# Designing a minibinder for UBC9

The target is the SUMO-conjugating enzyme UBC9 from leotiomyceta.

Target sequence: MSLSQDRIMEELRKWRKKPLFGFYARPYRNRQGVRDMKKWECGIPGKAGTMWEGGLFKLTMTFPEEYPTKPPKCKFDPPLFHPNVFPKTGTVCLSILKEDESWSAGFSIKEILLGIQELLDNPNPESPAQDKPYHLLKKDPAAYRKRIRRVVKENPFIQE

Starting binder: MSKEEQLYEHLSKLLKKGKFRKASDFLMRAIDFSENAEQFAKRARKVIKENRVKMSDKEWKKFVKALKKELKQEYADDKEKAKKLEKVFLQ

Predicted complex (target, then binder):
């Protein structure tokens, strides 16, 4: 078992022992039901008291072979309307997810998911990844809020 | 309706429609929504029992088989946890 697989298994055990209320995180399984430990399905709730409240946003976490030395790639699936999310891939642009910025090999999956949750209502204007939400937030905050409320309706707690 | 109530309503809907594989997969995800997985499983058991009364033995066997499969796959690294949760869900 590789060092990355050992660390991912430890993170799964830690998550299951004390999961974050309202979140989910688990390995994807292929069609035969075999787990892919390097690709997780996650759900991030909108924080209470924010315009994101009521939503549950699906995110894929993909672990490179060099994990935990290198961060996982985190993508909203489908791509989320947010200034710091790339529109084509859904990739989250966040300093704790960048090897050459604030990534730490010691970060837990919980810390990563909490950081992404915090980013939802605290976008970073210095790292825009998607033009429309960035510009809407700057020019018309009320319209931005209204659009986010629509995004929440499109990502309800119960999906399917 | 509270989030927990929405979970149980959705579970019941899937069971009534005979979507036993989907119901079992939903349970694997829903465990994480609770701060206490065993307590969630006990409450989910109530919904399962209510739906059991409306199932044929053949349908029940299909659900039990789907649930056992999902638990085995989800907890491949912890077979004792898988068996414990199975017991709590189906007791």
């Amino acid at each position: 078992m590789s060092l990355s697989q050992d660390r991912i298994m430890e993170e799964l055990r830690k998550w299951r022992k004390k999961p974050l209320f309202g979140f989910y995180a688990r390995p994807y399984r292929n069609r035969q039901g075999v787990r892919d430990m390097k690709k997780w399905e996650c759900g991030i709730p909108g924080k209470a008291g924010t315009m994101w409240e009521g939503g549950l946003f699906k995110l894929t976490m993909t672990f490179p072979e060099e994990y935990p030395t290198k961060p996982p790639k985190c993508k909203f699936d489908p791509p989320l309307f947010h200034p710091n999310v790339f529109p084509k891939t859904g990739t989250v642009c966040l300093s704790i997810l960048k090897e050459d910025e604030s990534w730490s090999a010691g970060f837990s999956i919980k810390e990563i998911l909490l950081g992404i949750q915090e980013l939802l209502d605290n976008p970073n204007p210095e790292s825009p990844a998607q033009d429309k939400p960035y510009h809407l937030l700057k020019k018309d905050p009320a319209a931005y809020r209204k659009r986010i409320r629509r995004v929440v309706k499109e990502n309800p707690f119960i999906q399917e | 309706m509270s989030k927990e109530e929405q979970l149980y309503e959705h579970l019941s809907k899937l069971l009534k429609k005979g979507k036993f594989r989907k119901a079992s997969d939903f349970l694997m995800r829903a465990i994480d929504f609770s701060e206490n997985a065993e307590q969630f499983a006990k409450r989910a058991r109530k919904v399962i029992k209510e739906n059991r009364v409306k199932m044929s033995d053949k349908e029940w066997k299909k659900f039990v088989k789907a649930l056992k499969k999902e638990l085995k796959q989800e907890y491949a690294d912890d077979k004792e946890k898988a068996k414990k949760l199975e017991k709590v869900f189906l007791q």

All structures and outcomes here are computed predictions, untested by experiment.

## Trial 1

Binder loop residue Asp77 touches target Met9 and forms salt bridges with Arg16 and Arg35; binder Glu35 has no steady contact. Suppose we change Glu35 to Lys and Asp77 to Glu. Does binding suffer?

Prediction: No, it stays comparable, and the parent sequence, the best so far, stands. Lys35 meets target Phe21, while Glu77 keeps Asp77's contacts, suggesting that either acid fits.

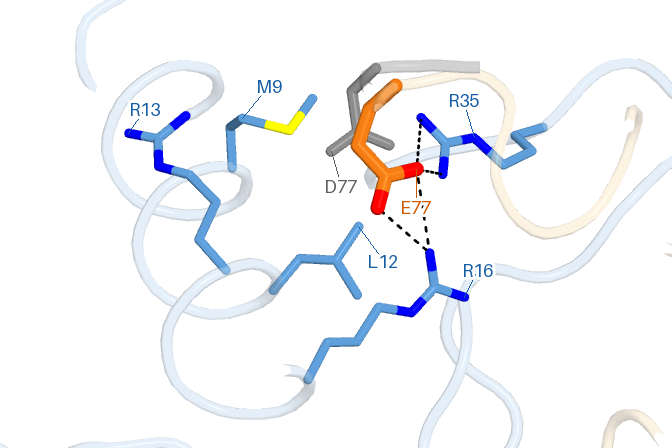
Asp77 to Glu near target Met9, Arg16 and Arg35, with the old side chain gray, the new orange and target residues blue. Only one of the repeated predictions is pictured each time, with dashes for its possible hydrogen bonds; only those that persist from model to model count as bonds in the text.

## Trial 2

Binder loop residues Tyr75 and Asp77 both contact target Arg16. Do Tyr75 to Asp and Asp77 to Asn make a better or worse binder?

Prediction: Far worse, with no reliable bound structure. Losing the ring, the charge at 77 or both may be responsible.

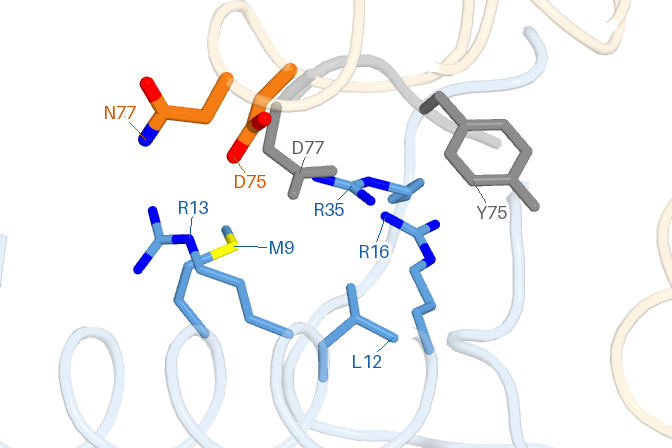
Tyr75 to Asp and Asp77 to Asn, overlaid on the parent pose near target Arg16 and Arg35.

## Trial 3

Lys13, in binder helix 1, has no steady target partner. With Lys13 to Arg, would the binder hold more firmly?

Prediction: No, about as firmly, so the substitution is dropped. Arg13 gains a salt bridge to target Glu160, which apparently adds little.

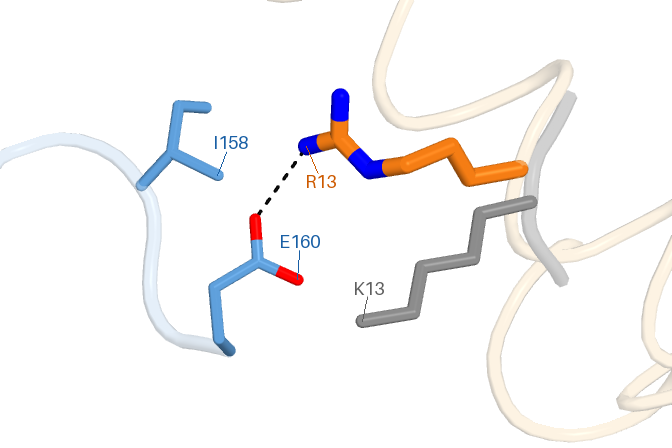
Lys13 to Arg near target Ile158 and Glu160.

## Trial 4

In binder helix 2, Arg29 lies against target Tyr24 and Arg26, and Phe33 against target Gly22, Phe23, Tyr24 and Phe157. Suppose we change Arg29 to Glu and Phe33 to Trp. Is the binder poorer?

Prediction: Yes, far poorer, and its placement is uncertain. Tryptophan may crowd the site, or glutamate may pack less well than arginine.

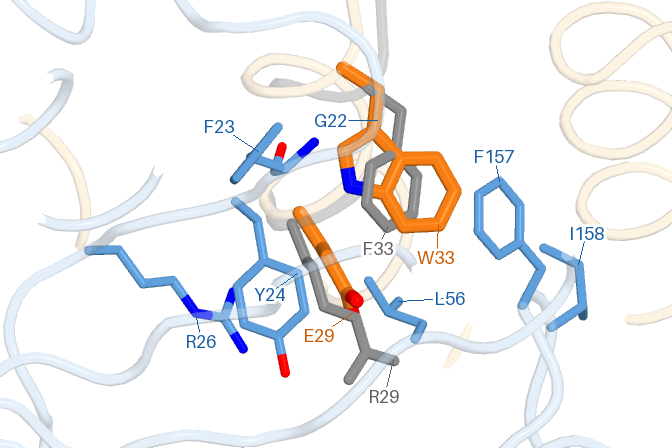
Arg29 to Glu and Phe33 to Trp near target Tyr24, Arg26 and Phe157.

## Trial 5

Asp32, in binder helix 2, hydrogen-bonds to target Trp15 and the Ala25 backbone, and rests against Trp15 and Tyr24. Does Asp32 to Gln help or hurt?

Prediction: Neither; the parent sequence stays. Gln32 keeps both hydrogen bonds, so charge seems unnecessary here. Packing against Trp15 disappears, as does binder Asp25's salt bridge to target Arg29.

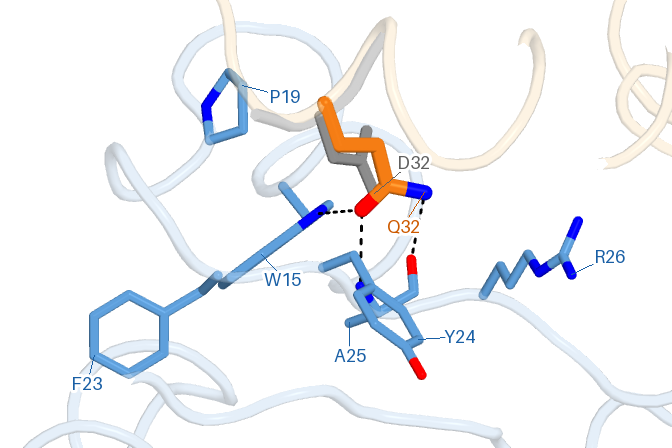
Asp32 to Gln near target Trp15, Tyr24 and Ala25.

## Trial 6

Binder Lys3, in helix 1, touches target Phe157; binder Glu74, in helix 4, forms salt bridges with target Arg16 and Arg29. Would Lys3 to Trp and Glu74 to Trp tighten the hold?

Prediction: No, it loosens greatly, leaving no dependable pose. Replacing an acid among arginines with a bulky ring is a plausible cause, though neither substitution is tested alone.

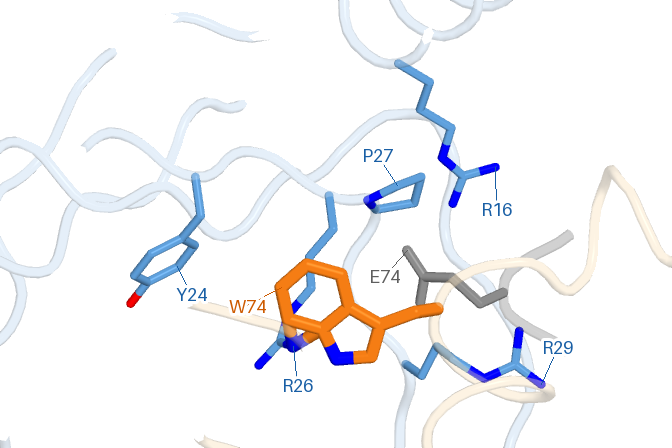
Glu74 to Trp near target Arg16, Arg26 and Arg29.

## Trial 7

Binder Gln6, in helix 1, meets target Phe157 and Ile158, while binder Tyr75 leans on target Arg16. Suppose we change Gln6 to Tyr and Tyr75 to Met. Does binding weaken?

Prediction: Yes, sharply, and the complex is uncertain. Added bulk at 6 or the lost ring at 75 could explain it.

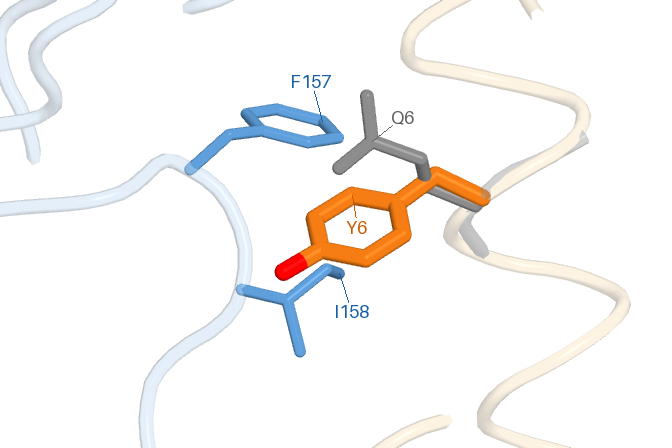
Gln6 to Tyr, overlaid on the parent pose near target Phe157 and Ile158.

## Trial 8

Binder Arg29 contacts target Tyr24 and Arg26; binder Asp77 pairs with target Arg16 and Arg35. Is the binder better or worse with Arg29 to Gly and Asp77 to Ser?

Prediction: Far worse, without a trustworthy pose. Glycine may destabilize helix 2, and serine cannot form salt bridges.

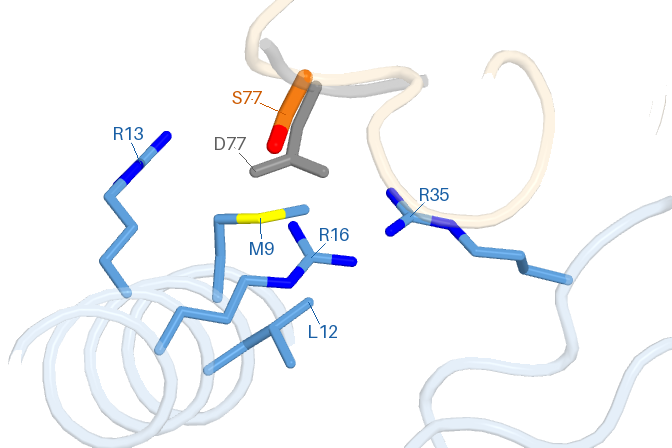
Asp77 to Ser, overlaid on the parent pose near target Arg16 and Arg35.

## Trial 9

Binder loop residue Ala76 only grazes target Arg35. Would Ala76 to Tyr give a firmer grip?

Prediction: No, a much weaker one, with no settled placement. The loop may lack room for a large ring.

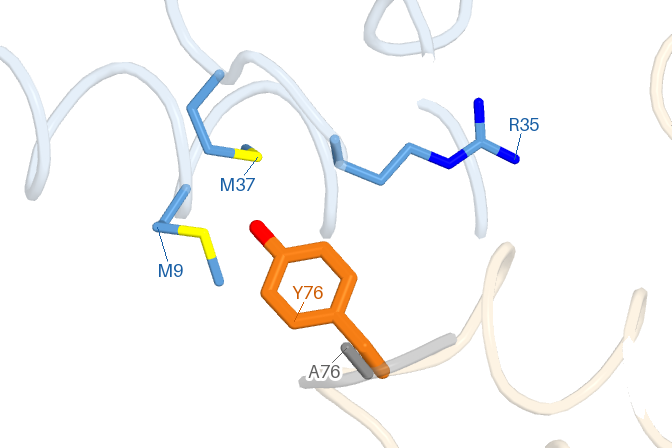
Ala76 to Tyr near target Met9, Arg35 and Met37.

## Trial 10

Leu7, in binder helix 1, rests against target Phe157. Suppose we change Leu7 to His. Is the binder poorer?

Prediction: Yes, poorer, and its pose is doubtful. Polar histidine probably suits the hydrophobic phenyl ring less well than leucine.

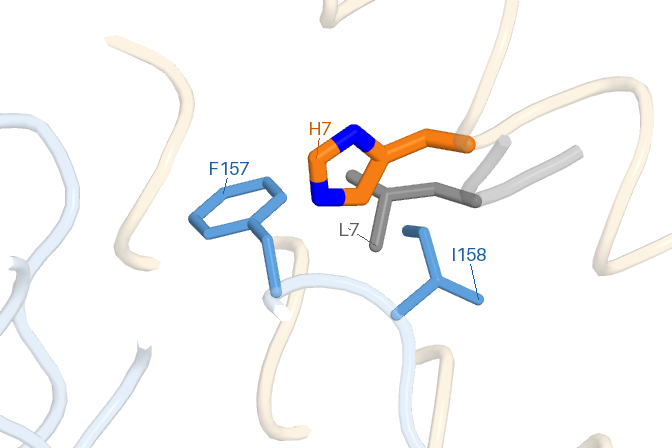
Leu7 to His near target Phe157 and Ile158.

## Trial 11

Binder Lys3 and Tyr75 touch target Phe157 and Arg16, respectively. Do Lys3 to Ile and Tyr75 to Phe improve or worsen binding?

Prediction: They worsen it. Both positions keep their partners, but binder Leu7 loses target Phe157. Branched isoleucine may disturb that packing, or tyrosine's hydroxyl may matter.

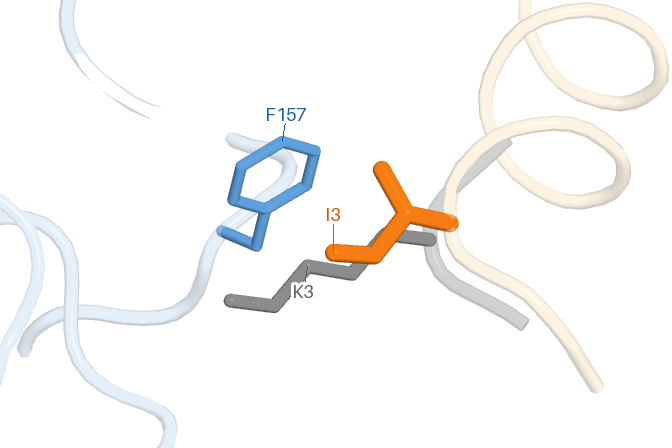
Lys3 to Ile near target Phe157.

## Trial 12

Binder Lys3 meets target Phe157, and Phe26, in binder helix 2, meets target Ile158. With Lys3 to Glu and Phe26 to Leu, would the binder hold more firmly?

Prediction: No, far less firmly, and no convincing complex emerges. Charge reversal or a smaller hydrophobic side chain may loosen the hold on the target's tail.

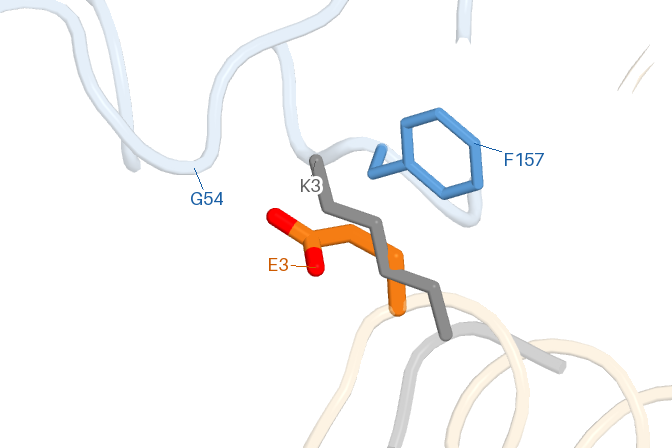
Lys3 to Glu near target Gly54 and Phe157.

## Trial 13

Binder Asp32 hydrogen-bonds to target Trp15 and Ala25; binder Tyr75 contacts target Arg16. Suppose we change Asp32 to Glu and Tyr75 to Met. Does binding suffer?

Prediction: Yes, severely, with the pose unresolved. Met75 also appears in trial 7, making it a suspect, though Glu32 may contribute.

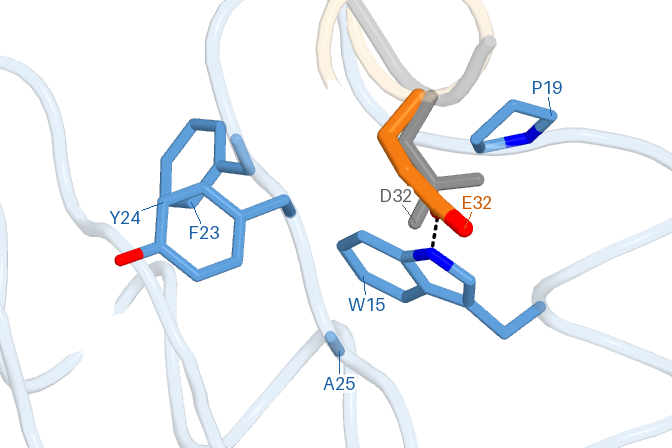
Asp32 to Glu near target Trp15, Tyr24 and Ala25.

## Trial 14

Binder Phe33 sits against target Gly22, Phe23, Tyr24 and Phe157. Gln73, in binder helix 4, hydrogen-bonds to target Arg29 and touches Gly33. Do Phe33 to Met and Gln73 to Thr make a better or worse binder?

Prediction: Far better; this becomes the parent sequence. Met33 still contacts target Tyr24 and Phe157, and its backbone hydrogen-bonds to those of Gly22 and Phe23. Thr73 touches target Arg29 and gains a backbone hydrogen bond with Arg35, while binder Asp25 loses its bridge to target Arg29. Flexible methionine may let the backbones approach, but either substitution could drive the gain.

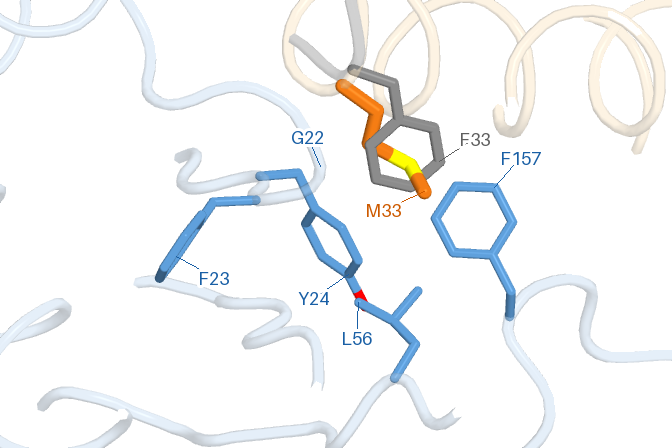
Phe33 to Met near target Gly22, Phe23, Tyr24 and Phe157.

## Trial 15

Binder Asp32 still hydrogen-bonds to target Trp15 and Ala25. Would Asp32 to Gln strengthen this parent sequence's hold?

Prediction: Yes, and it is carried forward. Gln32 keeps both bonds and reaches target Pro19. Binder Met33 gains target Leu56 but loses its backbone bond to Phe23. The extra packing may explain the contrast with trial 5.

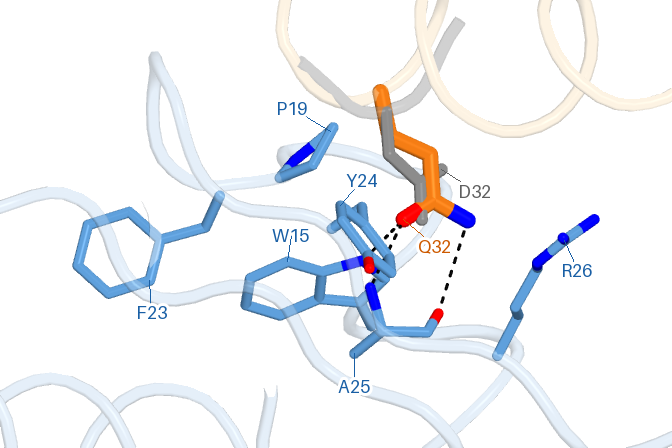
Asp32 to Gln near target Trp15, Pro19 and Ala25.

## Trial 16

Binder Lys13 now forms a salt bridge with target Glu160, while binder Ala76 brushes target Arg35. Suppose we change Lys13 to Arg and Ala76 to Glu. Is the binder poorer?

Prediction: No, about as good; neither is kept. Glu76 pairs with target Arg35, but binder Arg13 loses Glu160 and only skims target Ile158. The changes may cancel.

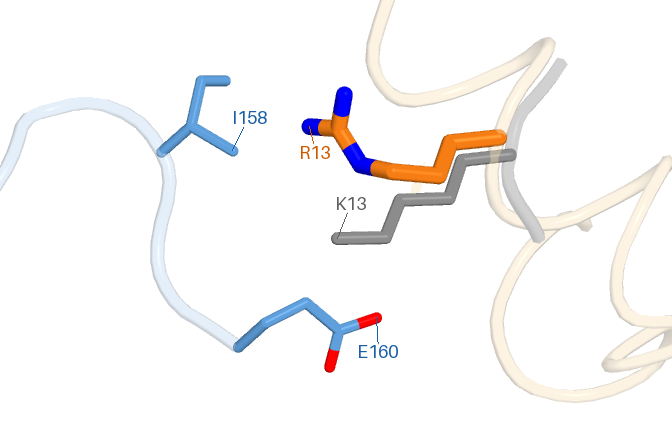
Lys13 to Arg near target Ile158 and Glu160.

## Trial 17

Binder Ser12, in helix 1, and Lys84, in helix 5, lack steady target contacts. Do Ser12 to Asp and Lys84 to Arg help or hurt?

Prediction: They hurt greatly. Neither gains a partner, and binder Met33 loses target Leu56. The contacts do not explain so large a drop.

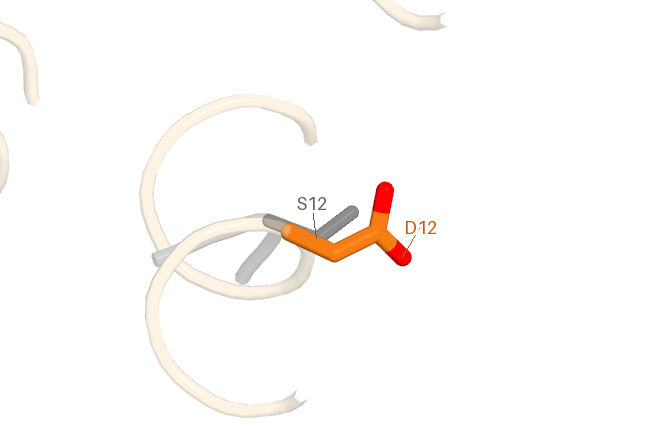
Ser12 to Asp, with no target residue close enough to draw.

## Trial 18

In binder helix 1, Glu4 grazes target Phe21 and Lys13 pairs with target Glu160. Would Glu4 to Asp and Lys13 to Arg give a firmer hold?

Prediction: Yes, and both are kept. Their contacts are essentially unchanged, leaving the gain unexplained.

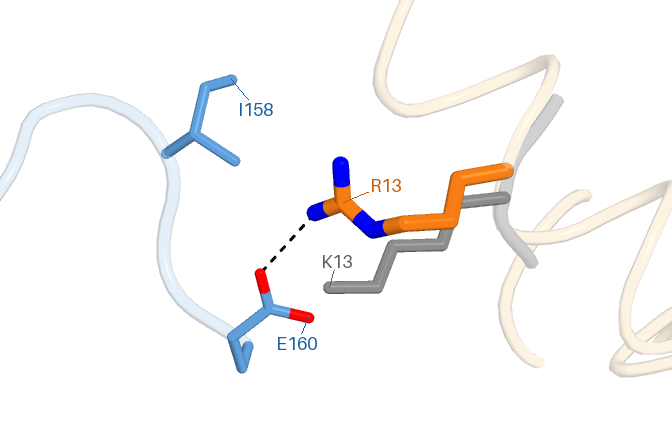
Lys13 to Arg near target Ile158 and Glu160.

## What the target wants

The best design, predicted to bind far better than the start, carries Glu4 to Asp, Lys13 to Arg, Asp32 to Gln, Phe33 to Met and Gln73 to Thr.

Final binder: MSKDEQLYEHLSRLLKKGKFRKASDFLMRAIQMSENAEQFAKRARKVIKENRVKMSDKEWKKFVKALKKELKTEYADDKEKAKKLEKVFLQ

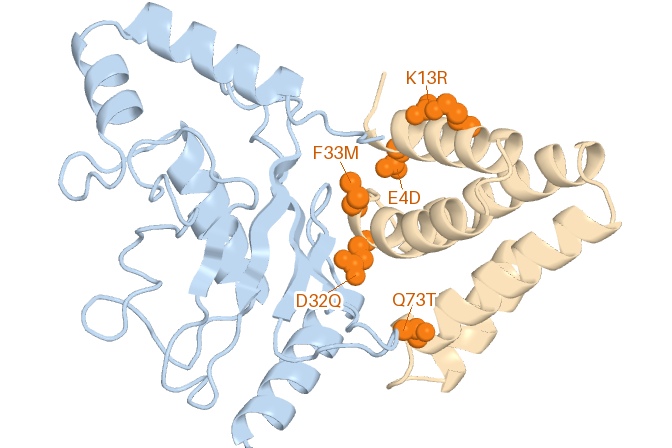
The final complex, with the target pale blue, the binder pale orange and substituted side chains as orange spheres.

The predictions favor covering the target's tail, Phe157 and Ile158, with hydrophobic binder residues Leu7 and Phe26, flanked by Lys3, Gln6 and His10. Nearby, a basic residue at binder position 13 can pair with target Glu160.

Around target Trp15 and Tyr24, they favor hydrogen-bonding glutamine at binder position 32 and flexible, hydrophobic methionine at 33, the latter tested only alongside Thr73. Binder Arg29 adds packing with its long side chain.

The target's Arg16, Arg26, Arg29 and Arg35 are met by acids at binder positions 25, 70, 74 and 77, with binder Tyr75 against Arg16.

The predictions disfavor histidine at binder position 7 and a bulky ring at 76. Every variant replacing binder Lys3, Arg29 or Tyr75, or removing the charge at 74 or 77, also fares worse, although paired substitutions leave individual blame uncertain. Even positions away from the interface deserve care, as Asp12 with Arg84 shows.